# Substitutions in a nanobody modelled against a Neochlamydia ABC-type ATPase component

The starting design was a 125-residue nanobody (VHH) modelled against a sequence from unclassified Neochlamydia, annotated as an ATPase component of ABC-type cobalamin/Fe3+-siderophore transport systems and possibly a single domain of it.

Target: MDWRYYVTPAFIARTTEGTVEIRRLDTDQWEDKSFNQDIFHLIEQDGYSVPEAEALTIHEKYKTLLNH

Starting design: QLQLQESGPGLVKPSETLSLTCTVSGGYSIINSLFWGWIRQPPGKGLEWIGHIHLVVGATYNPSLENRVTISVDTSKNQFSLKLSSVTAADTAVYYCARLRNRGFSRYNLYFDYRGQGTLVTVSS

Predicted complex (target, then binder):
């Protein structure tokens, strides 16, 4: 699969044909949000694209920033 | 509704440090946007970008203010701040805190979409 990665407020996301996933801060797992129009809107309005490695780095920083 | 309120001393002596805080409120959290920033307007002049901060990547500053400016964030207090050191009369201005948003999926294509009401800071002996 060829995923595209995004930074959004509070989480990272990835997309491929018809699929949207967010990375959970509490489990470090990808959660399917493909039928959630609010998630699509958030990515489009407030997201920016990054390479996978950068997205995962930002995910770890969110865990520190949001869980203190 | 997003609310931004600047606070801090309205009078600062030359050579001292100007220090302002922006409080984010109105049911909005500072973590709900990636980019927060400061602009100023000297009397009779246009708006000048001071700098902005990305919550996890860090700050970007106007080169004309060089090493005199620091922007920081405190998520636990829902606040971000401005420090501008070694002030002179040229730093007298109305200071605004603001939210920035990006366009085109790029963190380099930013605009100020909301700002506070502003606070006048006068640099004077």
């Amino acid at each position: 699969m060829d995923w595209r990665y995004y930074v959004t407020p509070a989480f990272i996301a990835r997309t491929t044909e018809g699929t949207v996933e967010i990375r959970r801060l509490d489990t470090d797992q990808w959660e399917d949000k493909s039928f959630n129009q609010d998630i699509f809107h958030l990515i489009e309005q407030d997201g920016y694209s990054v390479p996978e490695a950068e997205a995962l780095t930002i995910h770890e920083k969110y865990k520190t920033l949001l869980n203190h | 509704q997003l609310q931004l309120q600047e606070s801090g001393p309205g009078l600062v002596k030359p050579s001292e440090t100007l220090s302002l805080t922006c409080t984010v409120s109105g049911g909005y959290s500072i973590i709900n946007s990636l980019f927060w920033g400061w602009i100023r307007q000297p009397p009779g002049k246009g708006l000048e970008w001071i700098g902005h901060i990305h919550l996890v990547v860090g700050a970007t500053y106007n080169p004309s203010l060089e090493n005199r400016v620091t922007i920081s964030v405190d998520t636990s207090k829902n606040q971000f701040s401005l420090k501008l050191s070694s002030v002179t009369a040229a730093d007298t201005a109305v200071y605004y805190c603001a939210r920035l948003r990006n366009r085109g999926f790029s963190r380099y294509n930013l605009y100020f979409d909301y700002r506070g009401q502003g606070t006048l800071v006068t640099v004077s002996s």

Both chains are numbered sequentially, without an antibody numbering scheme. All structures and effects came from computation, and none was measured experimentally.

The binder's three CDRs converged on target loop residue Tyr48, which was contacted by Leu34 and Phe35 (CDR1), His54 (CDR2) and Arg107 (CDR3). On one side, binder Ile31, Val56 and framework Thr75 lay along the target's helical stretch from Ile58 to Leu66. On the other, CDR3 residues Arg101, Asn102 and Phe105 engaged the target segment from Ile43 to Ser49. Each step modified the best design so far, called the reference, and was compared with it.

## Step 1: F105L and S106F

In CDR3, Phe105 had packed against target Tyr6, Ile43 and Glu44 and shared a backbone hydrogen bond with Ser49, while binder Ser106 grazed target Tyr48. The variant scored far below the reference. It could not be placed reliably, and the effects of the two substitutions remained unresolved.

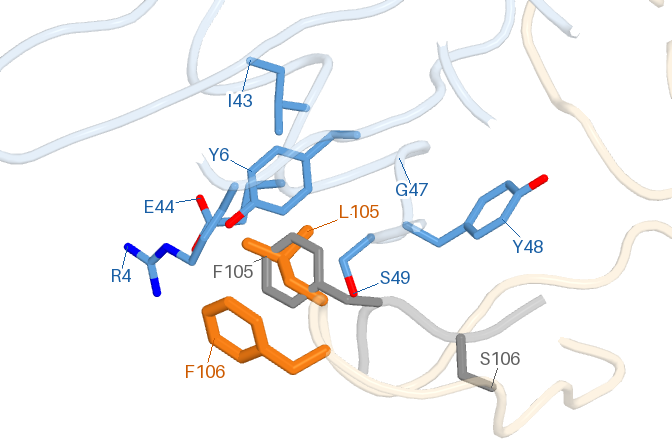
F105L and S106F near target Tyr6, Ile43, Glu44 and Tyr48, with old side chains gray, new ones orange and target residues blue. Here and below, any dashes link polar atoms that lie close in one sampled model; some don't hold up in repeat predictions, and the text doesn't count them.

## Step 2: I31K

Lysine replaced Ile31 of CDR1, which had rested against target Leu66. The predicted effect was negative. No dependable pose emerged, but a charged side chain would plausibly be a poor partner for leucine.

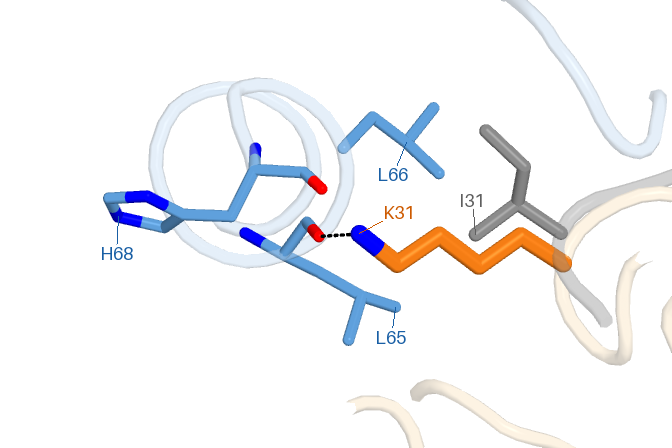
I31K beside target Leu65, Leu66 and His68.

## Step 3: I31K and N32R

The same substitution opposite target Leu66 was combined with arginine in place of Asn32, which had brushed target Pro9. The pair was predicted to be damaging. The binding mode was uncertain, and the result resembled that of I31K alone, suggesting that arginine offered no rescue.

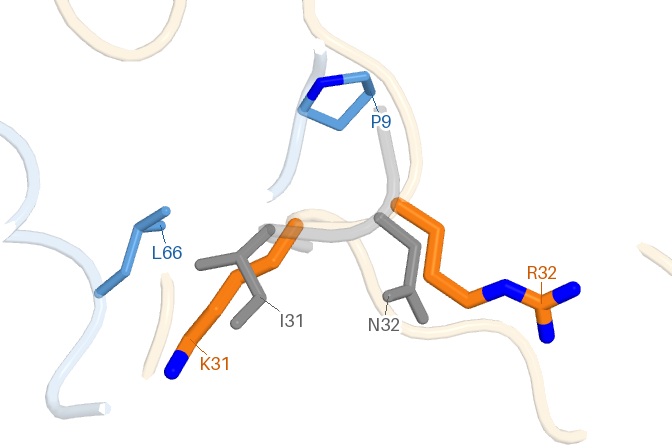
I31K and N32R with target Pro9 and Leu66.

## Step 4: L34P

Leu34 of CDR1, nestled among target Val7, Thr8, Pro9 and Tyr48, became proline. This was predicted to be strongly deleterious. No reliable complex was obtained; proline probably lacked leucine's reach and may also have distorted the loop.

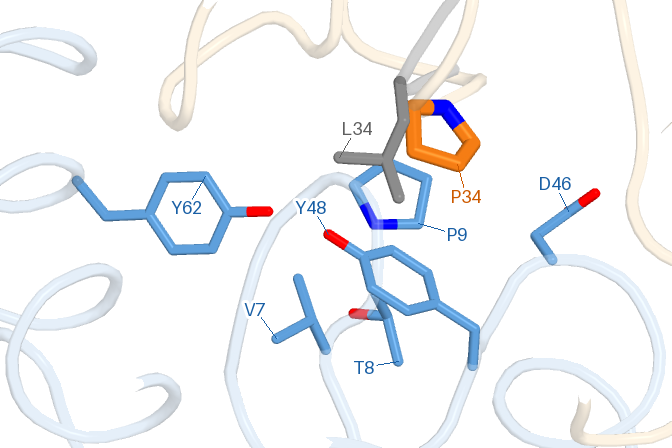
L34P among target Val7, Thr8, Pro9 and Tyr48.

## Step 5: N32R and S106N

Binder Asn32 and Ser106 had made only glancing contact with target Pro9 and Tyr48, respectively. Their replacement was predicted to be neutral, and the reference was kept. The new side chains were equally peripheral, which probably explained the tolerance.

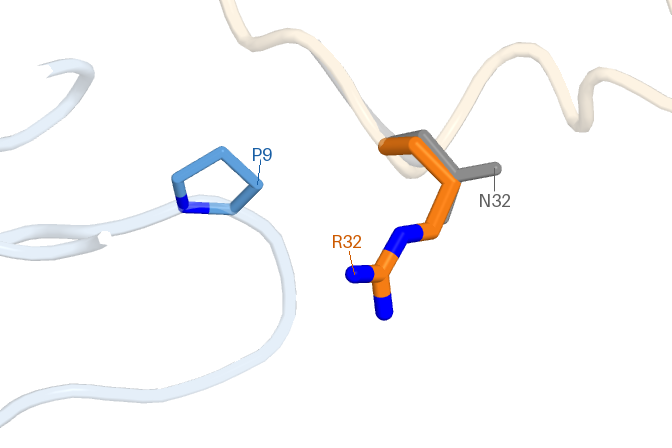
N32R next to target Pro9.

## Step 6: L34F and R101K

Leu34 had occupied the patch formed by target Val7 to Pro9 and Tyr48, and Arg101 of CDR3 had formed a salt bridge with target Asp46. The predicted effect was large and negative. Without a trustworthy pose, crowding by the ring could not be distinguished from poorer charge pairing by lysine.

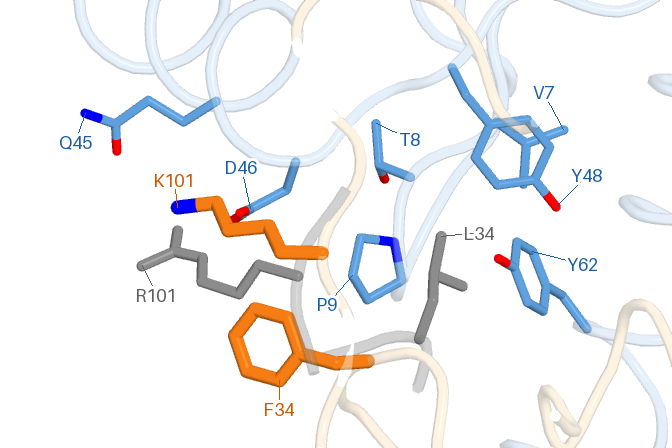
L34F and R101K with target Val7, Pro9, Asp46 and Tyr48.

## Step 7: F35Y

This substitution added a hydroxyl to Phe35 of CDR1, a packing partner of target Tyr48. It was predicted to be advantageous, and the variant became the reference. Tyr35 kept that contact, while binder Asn102 exchanged its hydrogen bond to the target Gly47 backbone for packing against Tyr48. These changes did not clearly explain the gain.

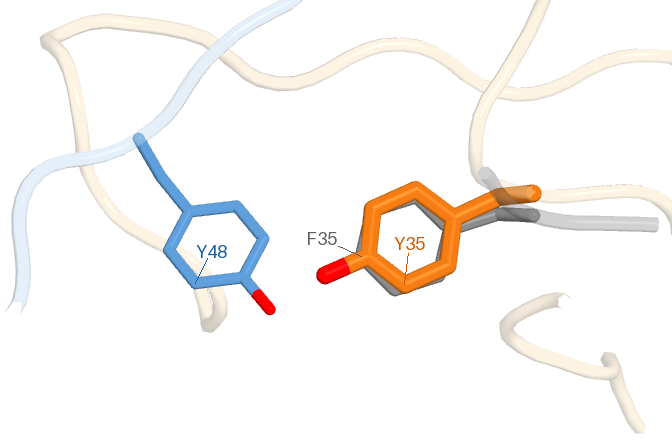
F35Y against target Tyr48.

## Step 8: S33D and L34Y

In CDR1, Ser33 had skimmed target Pro9, and Leu34 had contacted target Val7 to Pro9 and Tyr48. The variant scored far below the reference. Its placement was uncertain. Tyrosine may have been too bulky, or the aspartate may have been repelled by target Asp46.

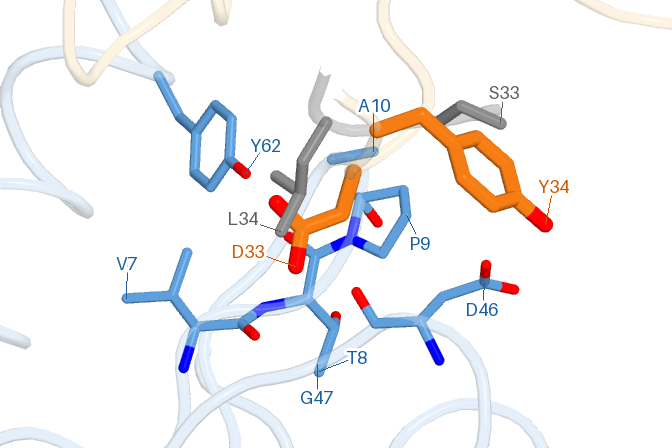
S33D and L34Y, laid onto the earlier design's pose, near target Val7, Pro9 and Asp46.

## Step 9: V57E and F105M

Val57 of CDR2 had scarcely reached target Tyr48 and Ile58, whereas Phe105 had lain against target Tyr6, Ile43 and Glu44. The pair was predicted to be beneficial and was carried forward. Glu57 packed against target Ile58 and formed a salt bridge with Lys61, despite the nearby negative charge of target Glu54. Met105 preserved the ring's contacts and the backbone bond to target Ser49. The new charge pair was a plausible contributor, although this step isolated neither substitution.

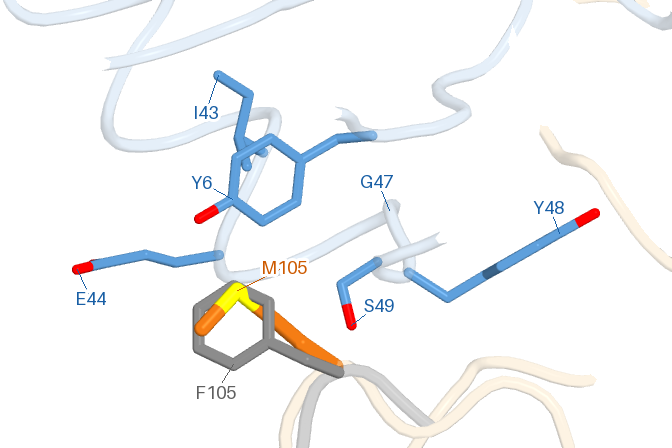
F105M with target Tyr6, Ile43, Glu44 and Ser49.

## Step 10: H54W and R101K

His54 of CDR2 had both packed against and hydrogen-bonded to target Tyr48, and Arg101 had paired with target Asp46. Together the substitutions were predicted to be severely damaging. Lys101 kept the salt bridge. Trp54 touched target Val7, Tyr48, Ile58 and Tyr62 but lacked the hydrogen bond, although binder Arg107 gained one to Tyr48. Binder Leu34 lost target Val7 and Thr8, and Tyr35 lost Tyr48, suggesting that the large indole displaced CDR1.

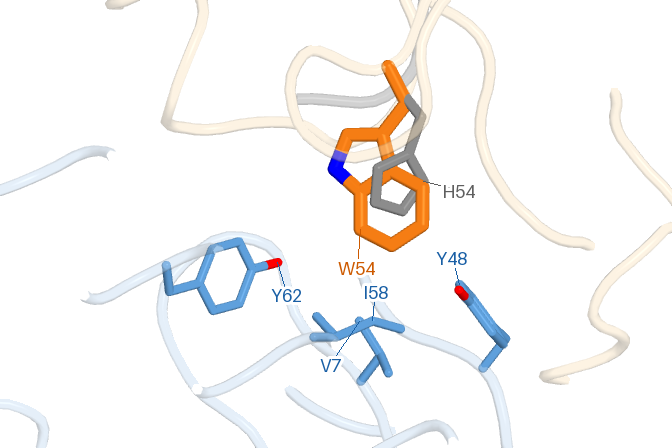
H54W among target Val7, Tyr48, Ile58 and Tyr62.

## Step 11: Y35F and N102P

Binder Tyr35 and Asn102 had both leaned on target Tyr48. With phenylalanine restored and proline introduced, the variant scored above the reference and replaced it. Phe35 retained its contact, Pro102 packed against target Asp46 and Tyr48, and binder Leu55 reached target Leu65. Proline may have steadied CDR3, but it was not tested alone.

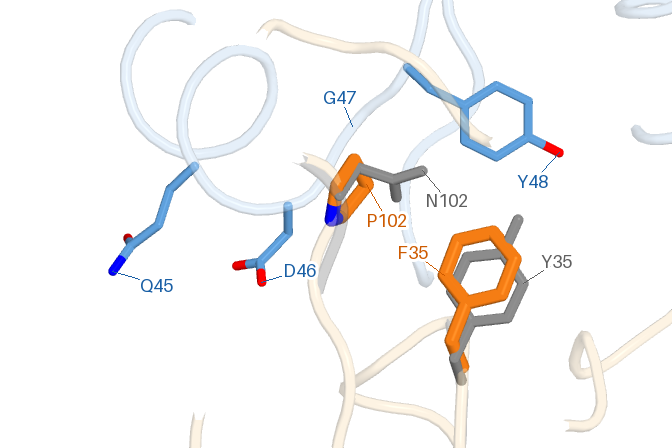
Y35F and N102P near target Asp46, Gly47 and Tyr48.

## Step 12: P102L and M105N

In the reference, Pro102 lay against target Asp46 and Tyr48, and Met105 against target Tyr6 and Glu44. The predicted effect of replacing both was strongly negative. Leu102 kept proline's partners and added target Gly47. Asn105 hydrogen-bonded to the backbone of target Ile43, Glu44 and Gly47 but gave up the packing and the Ser49 bond, and binder Leu55 left target Leu65. Lost nonpolar contact, a more flexible loop or both could have been responsible.

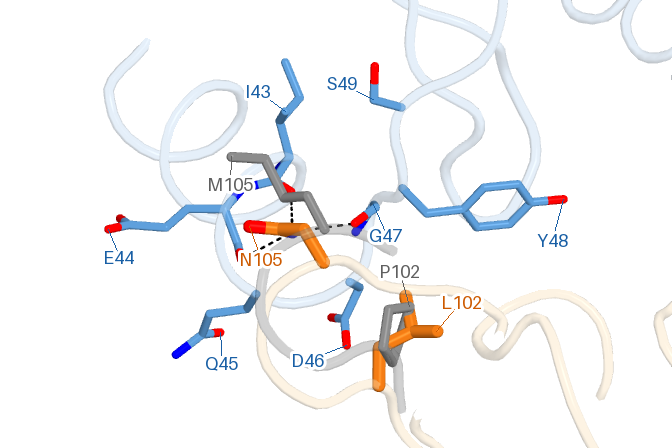
P102L and M105N along target Ile43 to Ser49.

## Step 13: E57D

Glu57 of CDR2, which had contacted target Ile58 and Lys61, was shortened to aspartate. The substitution was predicted to be tolerated, with no clear gain, so glutamate stayed. Asp57 maintained the packing and salt bridge, still near target Glu54, and binder Arg107 gained a hydrogen bond to target Tyr48. Charge appeared to matter more than length.

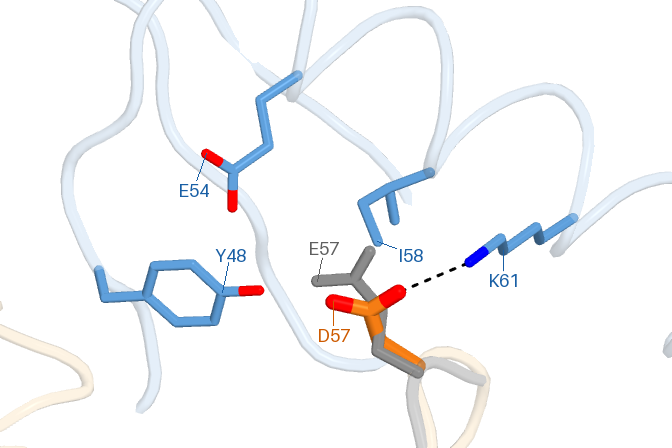
E57D with target Glu54, Ile58 and Lys61.

## Step 14: Y28G and T60N

Neither Tyr28 of CDR1 nor Thr60 of CDR2 had touched the target consistently. The variant scored below the reference. Its new residues also made no stable contact, so the interface offered no explanation; an effect on loop conformation was possible.

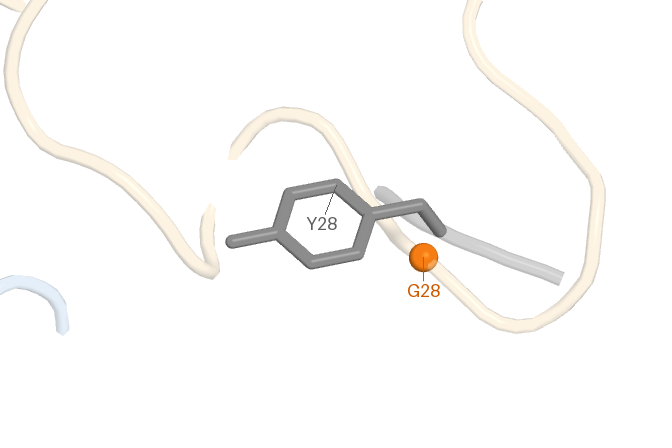
Y28G, with no target residue close enough to be drawn.

## Step 15: E57I

Isoleucine replaced Glu57, the binder's partner for target Ile58 and Lys61. This was predicted to be deleterious. Ile57 only grazed target Tyr48 and Ile58, and binder Val56 lost target Leu65, although Met105 gained contact with Tyr48. Loss of the salt bridge was the likely cause, consistent with the tolerance of aspartate.

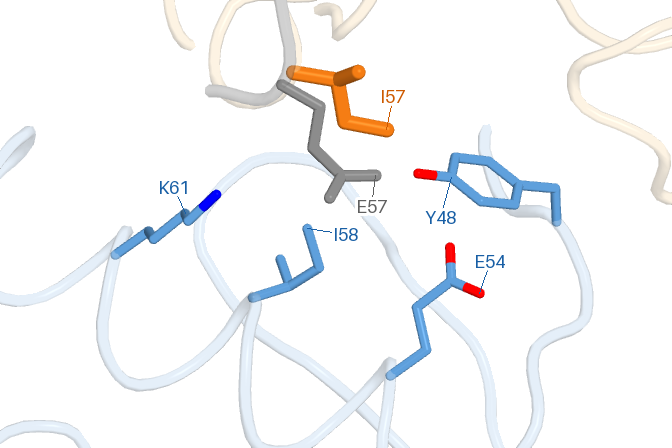
E57I near target Tyr48, Ile58 and Lys61.

## Step 16: S33F and H54V

Binder Ser33 had lain at the edge of target Pro9, and His54 had hydrogen-bonded to target Tyr48. A large negative effect was predicted. Phe33 met target Asp46, while Val54 touched Tyr48 without a hydrogen bond. Binder Glu57 bonded to Tyr48 instead of pairing with target Lys61, and Val56 lost target Lys61 and Leu65. CDR2 seemed to have loosened from the helix, though neither substitution could be singled out.

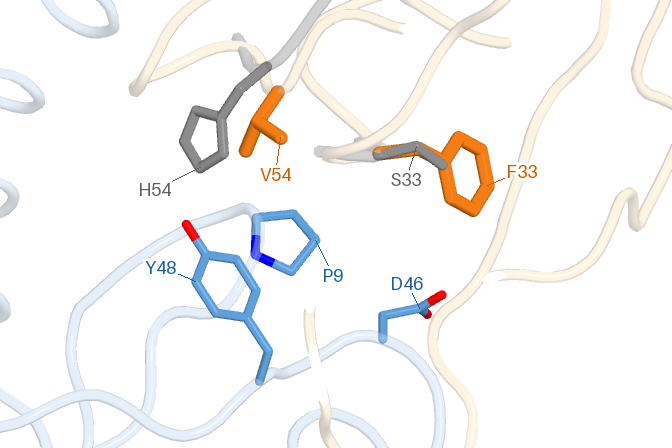
S33F and H54V with target Pro9, Asp46 and Tyr48.

## Step 17: F35W and V56K

Phe35 had adjoined target Tyr48, and Val56 of CDR2 had sat against target Lys61, Tyr62 and Leu65. The combination was predicted to be highly damaging. No convincing pose was found. Lysine may have been unsuited to a largely nonpolar site beside target Lys61, and tryptophan may have been too large.

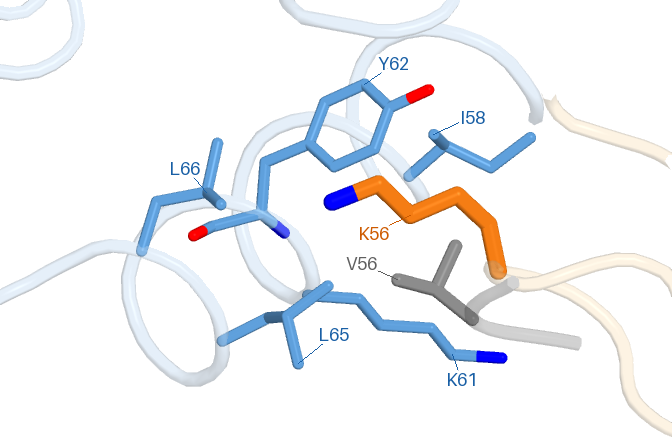
V56K, laid onto the earlier design's pose, near target Lys61, Tyr62 and Leu65.

## Step 18: R101N

Arg101 of CDR3, the salt-bridge partner of target Asp46, became asparagine. This single substitution scored far below the reference. The complex could not be modelled with confidence, probably because a short, neutral amide could not replace the charge pair.

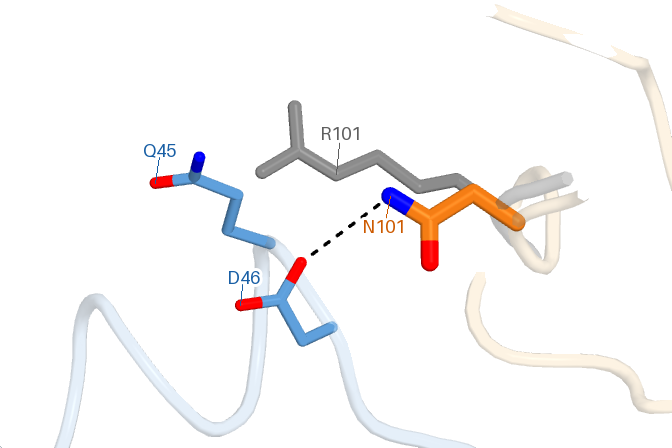
R101N beside target Gln45 and Asp46.

## Step 19: F35W and E57W

Tryptophan replaced both Phe35, next to target Tyr48, and Glu57, next to target Ile58 and Lys61. The pair was predicted to be strongly deleterious. Trp35 still touched Tyr48. Trp57 hydrogen-bonded to target Glu54 and packed against target Glu54, Thr57 and Ile58, but the salt bridge was gone. Binder Leu34 shifted from target Val7 to Tyr62, and Val56 lost target Leu65. The added contacts apparently did not offset these losses.

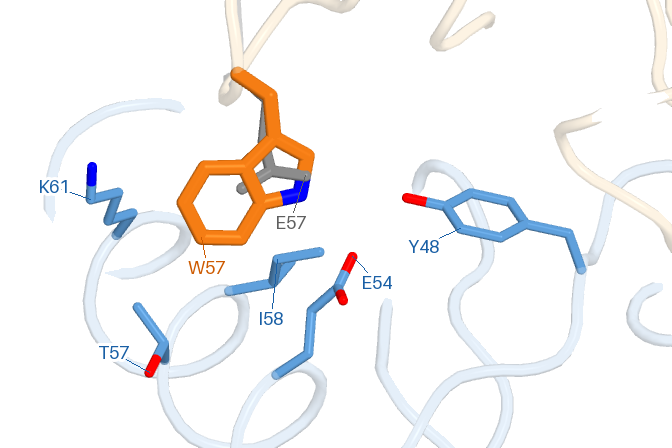
E57W with target Glu54, Thr57, Ile58 and Lys61.

## The final design: V57E, N102P and F105M

The best design overall came from step 11 and scored far above the start, with a moderately confident predicted interface. It carried V57E, N102P and F105M, as F35Y had been reversed. Whether it binds in reality is unknown.

Final design: QLQLQESGPGLVKPSETLSLTCTVSGGYSIINSLFWGWIRQPPGKGLEWIGHIHLVEGATYNPSLENRVTISVDTSKNQFSLKLSSVTAADTAVYYCARLRPRGMSRYNLYFDYRGQGTLVTVSS

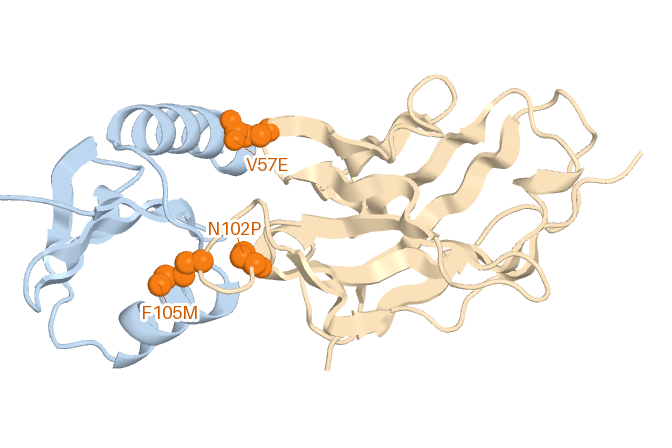
The final complex, with the target pale blue, the binder pale orange and the side chains that differ from the start as orange spheres.

## What the predictions favored

The predictions favored a binder that surrounded target Tyr48 with closely fitting side chains: leucine at 34, phenylalanine or tyrosine at 35, a hydrogen-bonding histidine at 54 and, in the best design, proline at 102. Two charge pairs flanked this center, with arginine at 101 facing target Asp46 and either acidic residue at 57 facing target Lys61. Nonpolar residues at 31 and 56 suited the target helix, and methionine or phenylalanine at 105 covered target Tyr6 and Glu44 while keeping the backbone bond to Ser49. Binder positions 32 and 106 accepted the polar replacements tried.

Single substitutions argued against lysine at 31, proline at 34 and loss of charge at 57 or 101. Paired substitutions argued, less directly, against aromatic residues at 34, tryptophan at 35 or 54, valine at 54, lysine at 56 and leucine or asparagine at 105. Extra bulk was disfavored where its new contacts came at the expense of existing packing and charge pairs.